Nanobody design against a bacterial PIN domain-containing protein

The starting design was a 119-residue nanobody (VHH), modelled with all three of its CDR loops against a bacterial PIN domain-containing protein. Every structure and outcome described here came from computation, and none was measured.

Target sequence: MIYPTLTSIPDNADVLLDANIFIYAFAQKSSECLDLLKRCANEEVVGITTLEVVNEATHRLMLAEALDKGFITKGTADQLKKQRAKIPSLTNYWTSVSTIFQMNLLVLESDKQRLYQAHNIRSQYGLLTNDSLIIAAAMEYGIKLLATNDTDDMGTIPMISIYKPSDI

Starting nanobody: QVKLQESGGGLVQPGGSLRLSCASSVPIFSFSRMGWYRQAPGKQRELVAGIYDNGGAIYADSVKGRFTISRDDAKNTVFLQMNSLTTEDTAVYYCNAKYQTPSSVINYWGQGTQVTVSS

Residues are numbered sequentially along each chain, not by an antibody scheme. In the starting model, binder Arg33 (CDR1) and Lys98 (CDR3) formed salt bridges with Asp14 on a target strand. Binder Tyr52 (CDR2) hydrogen-bonded to the same aspartate, and Gln100 (CDR3) to its backbone. CDR2 also lay along target Met139 to Lys144, where a helix ran into a loop, while CDR3 reached target Pro10, Asn12, Ala13 and Tyr163. Each round mutated the best design so far, called the reference, and was compared with it.

1. R33D+N54F+G56I+P102H ranked far worse than the starting design, which remained the reference. The variant could not be placed reliably on the target, so only the old contacts offered clues. An aspartate replacing binder Arg33 would probably repel target Asp14, and a phenylalanine could not supply the hydrogen bonds from binder Asn54 to the backbone of target Met139 and Glu140. The effects of the four mutations could not be separated.

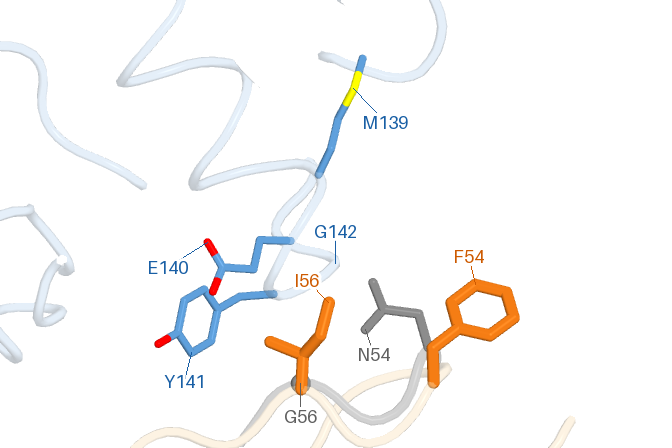
N54F and G56I laid onto the reference pose near target Met139 to Gly142, with old side chains in gray, new ones in orange and target residues in blue. Here and below, any dashes link polar atoms that lie close in one sampled model; the discussion ignores those that don't recur across predictions.

2. R33Y was expected to be a much weaker binder and was discarded. Binder Arg33 had paired its positive charge with target Asp14, and with a neutral, bulky ring in its place the prediction settled on no dependable arrangement. This single mutation suggested that the charge, the flexible shape of arginine or both were important.

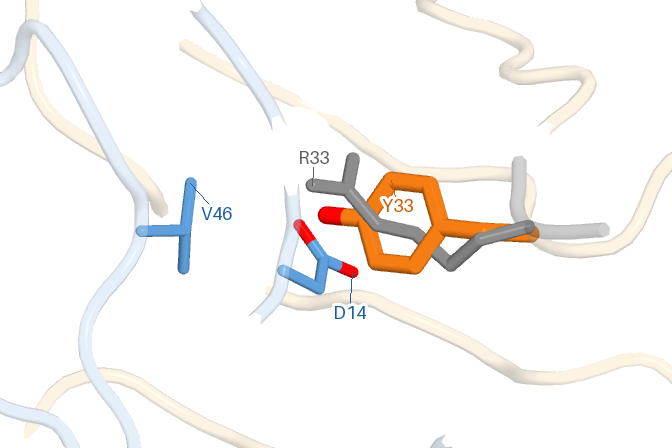
R33Y beside target Asp14 and Val46.

3. R33L+G56W+I58L+V105N was expected to hurt badly, and the reference stood. No trustworthy complex emerged. Leucine at binder position 33 could not form the salt bridge, and tryptophan may have been too large where binder Gly56 had grazed target Glu140 and Tyr141. The other mutations altered binder Ile58, which had rested on target Leu106 and Tyr141, and binder Val105, which had covered target Pro10, Asn12 and Ala13.

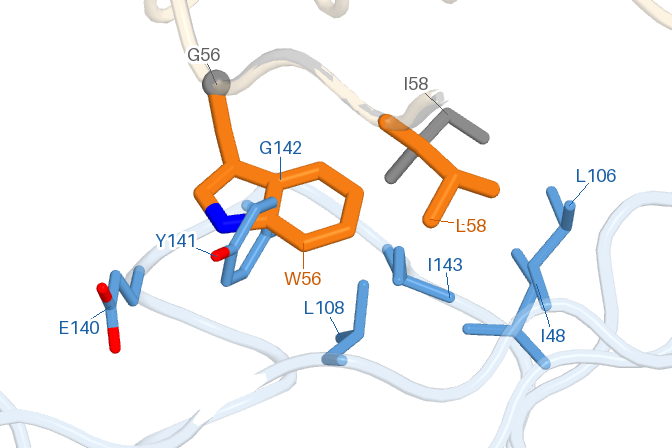
G56W and I58L overlaid on the reference pose, with target residues including Leu106, Glu140 and Tyr141.

4. N54T+P102S ranked better and became the reference. Binder Asn54 had hydrogen-bonded to the backbone of target Met139 and Glu140. Thr54 bonded to the backbone of Glu140 and Tyr141 instead and also packed against both, plausibly because threonine carries a methyl group beside its hydroxyl. Binder Ser102 gave up the proline's contact with target Ser161 but kept the backbone hydrogen bond to target Tyr163. Binder Gln100 shifted its packing from target Leu145 to Asp14, and binder Val105 lost target Pro10. The added packing at position 54 was a possible source of the gain, but neither mutation was tested alone.

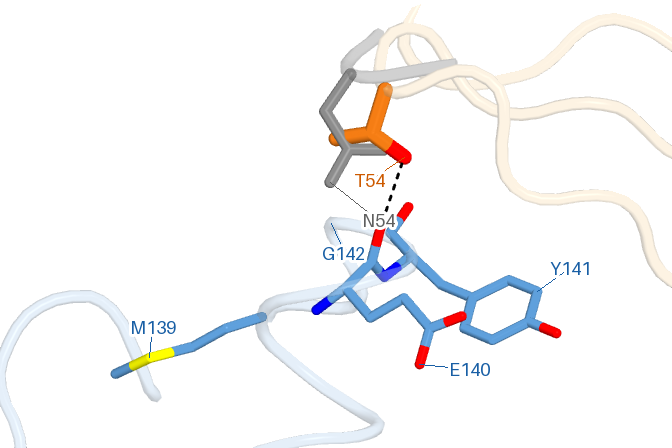
N54T next to target Met139, Glu140, Tyr141 and Gly142.

5. I58E+Y59N ranked far below the new reference and was dropped. Binder Ile58 had sat on a hydrophobic patch formed by target Leu106 and Tyr141, while binder Tyr59 had only brushed Leu106. The variant had no reliable pose, but the cost of putting a charged glutamate on that patch was a reasonable explanation. The loss of the tyrosine may also have contributed.

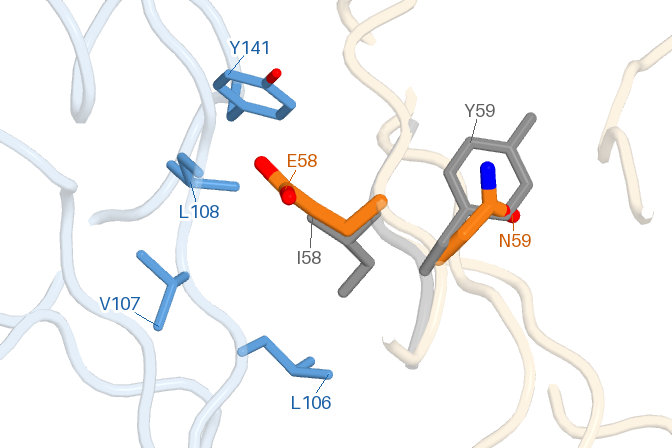
I58E and Y59N superimposed on the reference pose by target Leu106, Val107, Leu108 and Tyr141.

6. A57T+S103T ranked about level with the reference and was not carried forward. Before and after mutation, binder position 57 only skimmed target Tyr141, and position 103 only skimmed target Pro10 and Tyr163. Small changes at these peripheral sites apparently neither added nor removed anything of consequence.

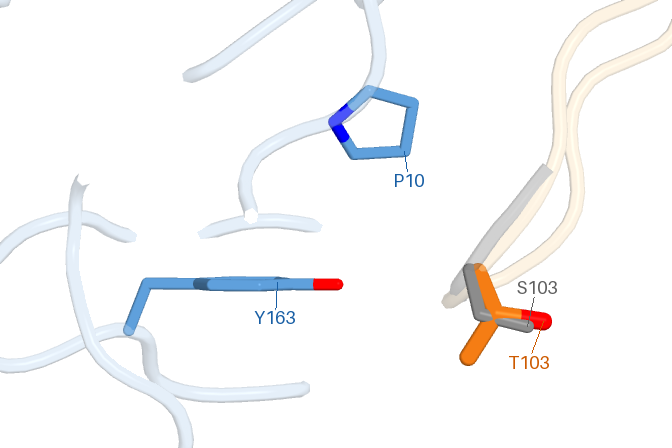
S103T with target Pro10 and Tyr163.

7. A57Y+Q100L+S102L+V105L was expected to bind far more weakly, leaving the reference unchanged. Binder Gln100 had packed against target Ala13 and Asp14 and hydrogen-bonded to the Asp14 backbone, which a leucine side chain could not do. The other three mutations all added bulk. Because the variant's position on the target was uncertain, the lost bond and crowding both remained possible causes.

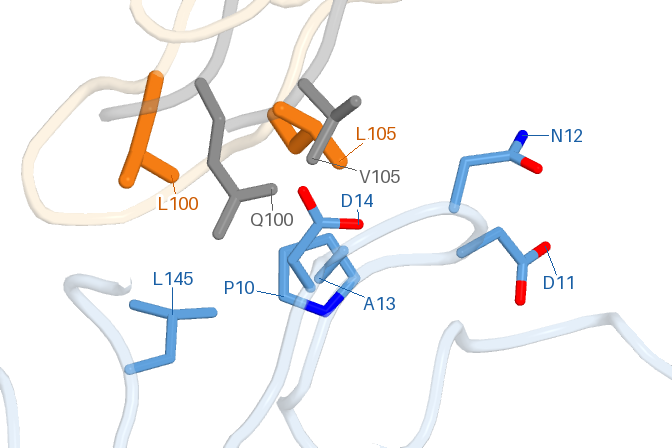
V105L and Q100L near target Pro10 to Asp14 and Leu145.

8. Y52K+G56V+S102M+V105W ranked far worse and was set aside. Binder Tyr52 had linked two parts of the site, hydrogen-bonding to target Asp14 while lying against target Tyr141 and Ile143. Lysine might in principle pair with the aspartate, but it lacks a ring to reproduce that packing. The model found no convincing fit, and the larger side chains at the other three positions may have shared the blame.

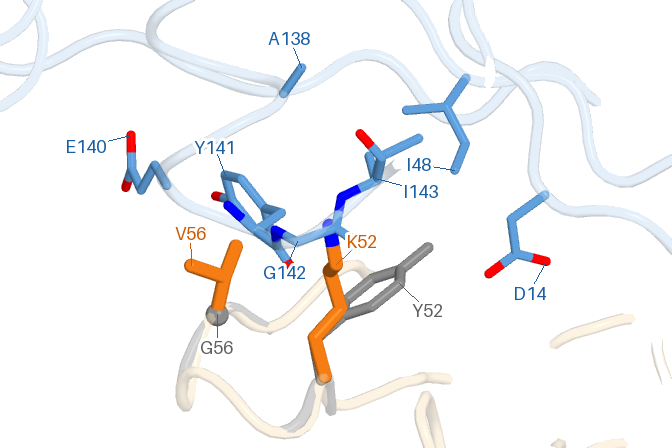
Y52K and G56V placed on the reference pose, with target residues including Asp14, Tyr141 and Ile143.

9. R33K was expected to hurt, so arginine stayed. Binder Lys33 still formed the salt bridge with target Asp14 and also packed against it. Elsewhere, binder Val105 regained target Pro10, and binder framework residue Gln44 lost its packing against target Glu43. The penalty was smaller than for tyrosine in round 2, which suggested that positive charge met part of the need. Arginine's longer reach and broad guanidinium group may have supplied the rest.

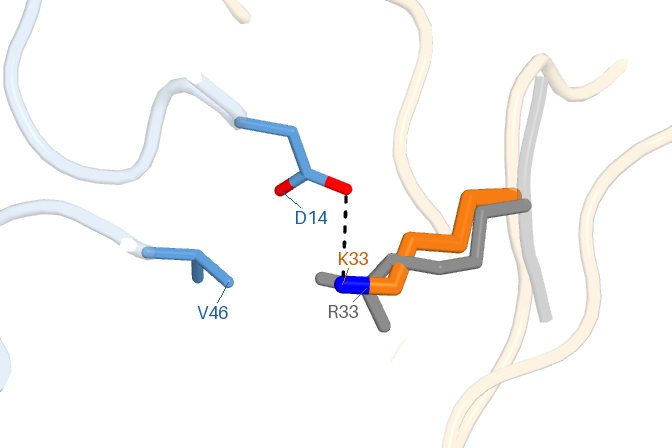
R33K alongside target Asp14 and Val46.

10. D53Y was expected to be a stronger binder and took over as the reference. Binder Asp53 had formed a salt bridge with target Lys144 in the starting model, but it had no consistent partner in the round 4 design. Tyr53 packed against target Gly142, where the lack of a side chain could let a ring approach the backbone. This contact probably outweighed the loss of binder Gln44's contacts with target Asn42 and Glu43.

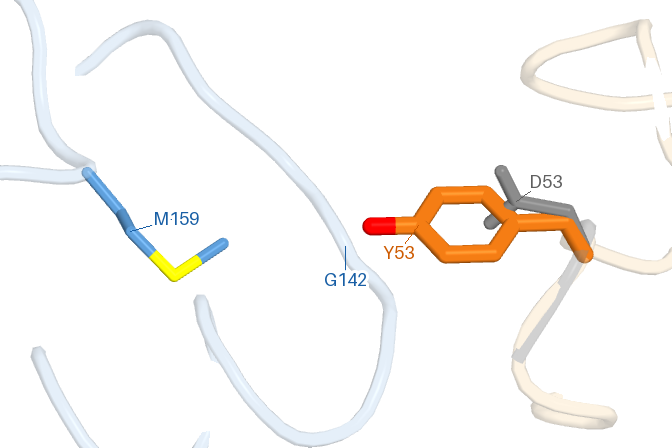
D53Y with target Gly142 and Met159.

11. Y52K+Q100M+S104F+V105L was expected to hurt severely and was not kept. The variant lacked a credible docked position. It replaced both binder Tyr52 and Gln100, and so removed side chains that had hydrogen-bonded to target Asp14 and packed around it. The result agreed with rounds 7 and 8, although the accompanying CDR3 mutations again prevented assigning it to one residue.

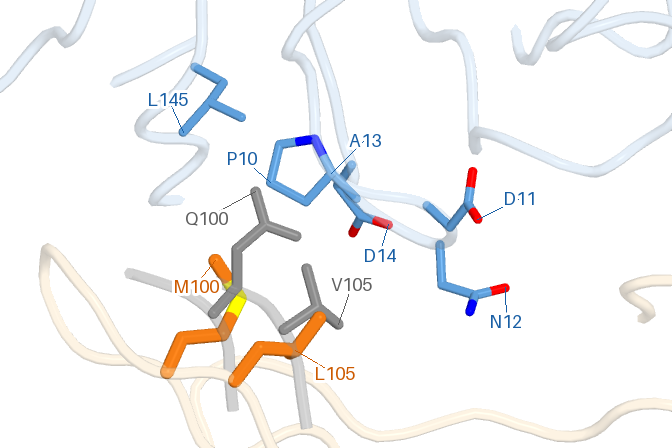
V105L and Q100M laid over the reference pose beside target Pro10 to Asp14 and Leu145.

12. S102L+S103K+S104D+V105P ranked far worse, and the round 10 design remained the reference. Binder Leu102 lost the backbone hydrogen bond to target Tyr163, while Lys103 and Asp104 stayed at the fringe. Binder Pro105 packed against target Pro10, Asn12 and Ala13, yet the unmutated binder Gln100 lost its hold on target Ala13 and Asp14. Rewriting this stretch, with a backbone-restricting proline among the changes, probably altered how CDR3 sat.

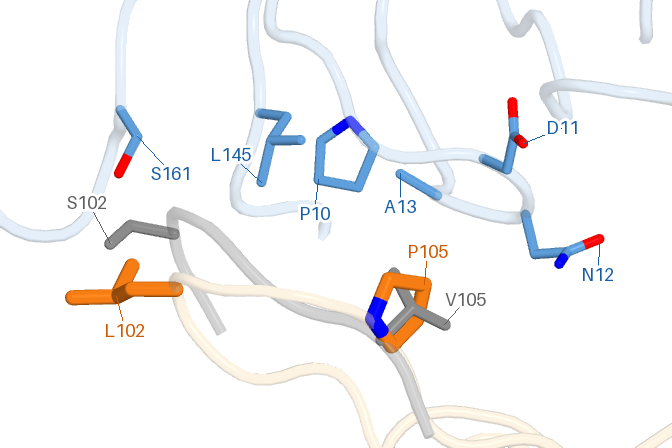
V105P and S102L among target residues including Pro10, Asn12, Ala13 and Ser161.

13. G56A+Y99I+S103T+N107D was expected to help, and all four mutations entered the reference. Where binder Gly56 had scarcely reached target Tyr141, Ala56 packed against both Glu140 and Tyr141. Binder position 99 still had no consistent target contact, and positions 103 and 107 remained marginal. Binder Gln44 recovered its hydrogen bond to the backbone of target Asn42, while binder Leu47 lost target Leu106 and binder Lys98 lost its salt bridge with target Asp14. The alanine methyl filling a small gap was the most visible explanation, but no variant isolated it.

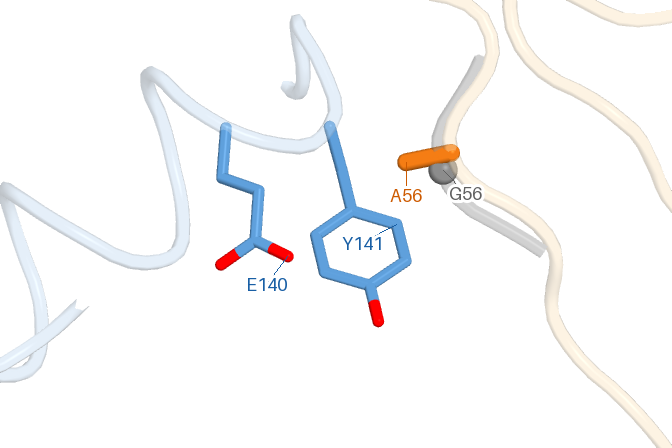
G56A beside target Glu140 and Tyr141.

14. Q100R+S104I was expected to be a far weaker binder and was rejected. Although arginine might seem suited to target Asp14, binder Arg100 kept none of the glutamine's contacts with Ala13 and Asp14, and binder Ile104 found no lasting partner. Binder Ser102 also lost its bond to target Tyr163, while binder Val105 picked up target Pro10. As in round 12, a large drop accompanied the joint loss of contacts at positions 100 and 102.

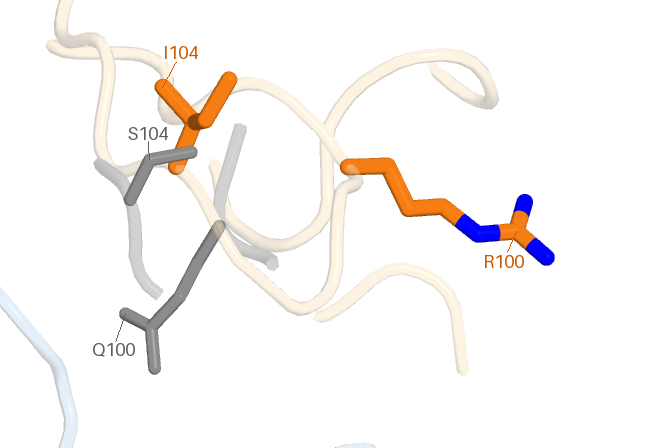
Q100R and S104I with the old binder laid onto the new pose, and no target residue close enough to be drawn.

15. Y53W+T54S ranked worse, so the reference held. Binder Trp53 did not keep the tyrosine's contact with target Gly142. Binder Ser54 retained the hydrogen bond to the backbone of target Glu140 but, lacking threonine's methyl, no longer packed against Glu140 or Tyr141. Binder Ala56 lost Glu140 as well. Reduced CDR2 packing probably explained the decline, which came despite the return of the salt bridge between binder Lys98 and target Asp14.

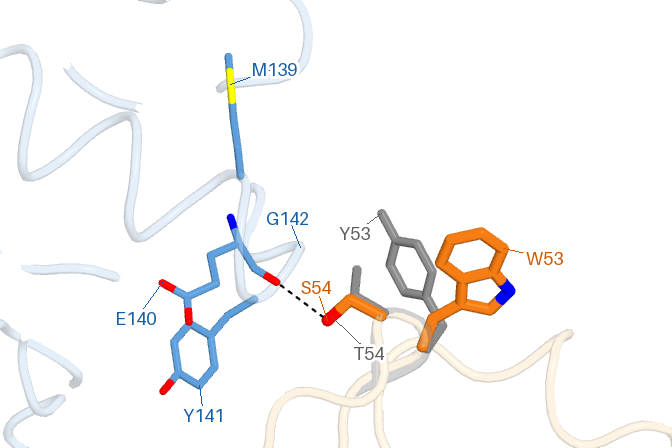
T54S and Y53W near target Met139 to Gly142.

The best design overall was that of round 13, which carried D53Y+N54T+G56A+Y99I+P102S+S103T+N107D. It ranked far better than the starting design, and its interface was predicted with confidence.

Final nanobody: QVKLQESGGGLVQPGGSLRLSCASSVPIFSFSRMGWYRQAPGKQRELVAGIYYTGAAIYADSVKGRFTISRDDAKNTVFLQMNSLTTEDTAVYYCNAKIQTSTSVIDYWGQGTQVTVSS

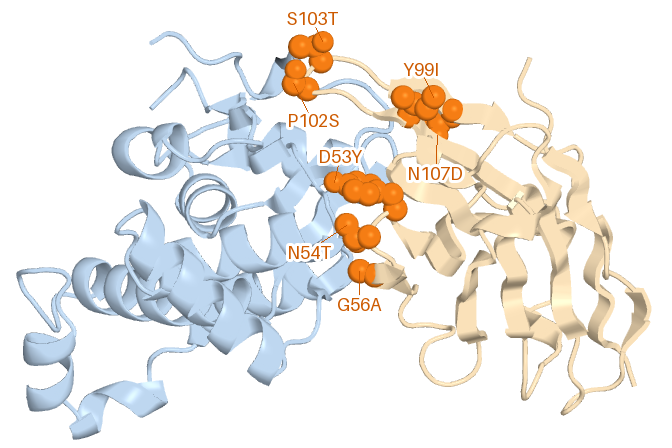
The whole final complex, with the target in pale blue, the binder in pale orange and side chains that differ from the start as orange spheres.

The predictions favored a binder that surrounded target Asp14 with arginine at position 33, tyrosine at 52 and glutamine at 100, although only position 33 was probed by single mutations. Binder Lys98 packed there too and bonded to the backbone of target Asn12, but its salt bridge appeared dispensable. Around target Glu140 to Gly142, the better designs had closely fitting CDR2 side chains: tyrosine at 53, threonine at 54 for both hydrogen bonding and packing, and a small alanine at 56. They also kept hydrophobic Ile58 against target Leu106 and Tyr141. In CDR3, they held the backbone of Ser102 against target Tyr163 and a compact Val105 on target Asn12 and Ala13.

The predictions disfavored every tested replacement of binder Arg33, even lysine. On the less direct evidence of combined mutations, they also argued against replacing Tyr52 or Gln100, a charge at position 58, anything bulkier than alanine at 56, and CDR3 changes that pulled the loop away from target Asp14 and Tyr163.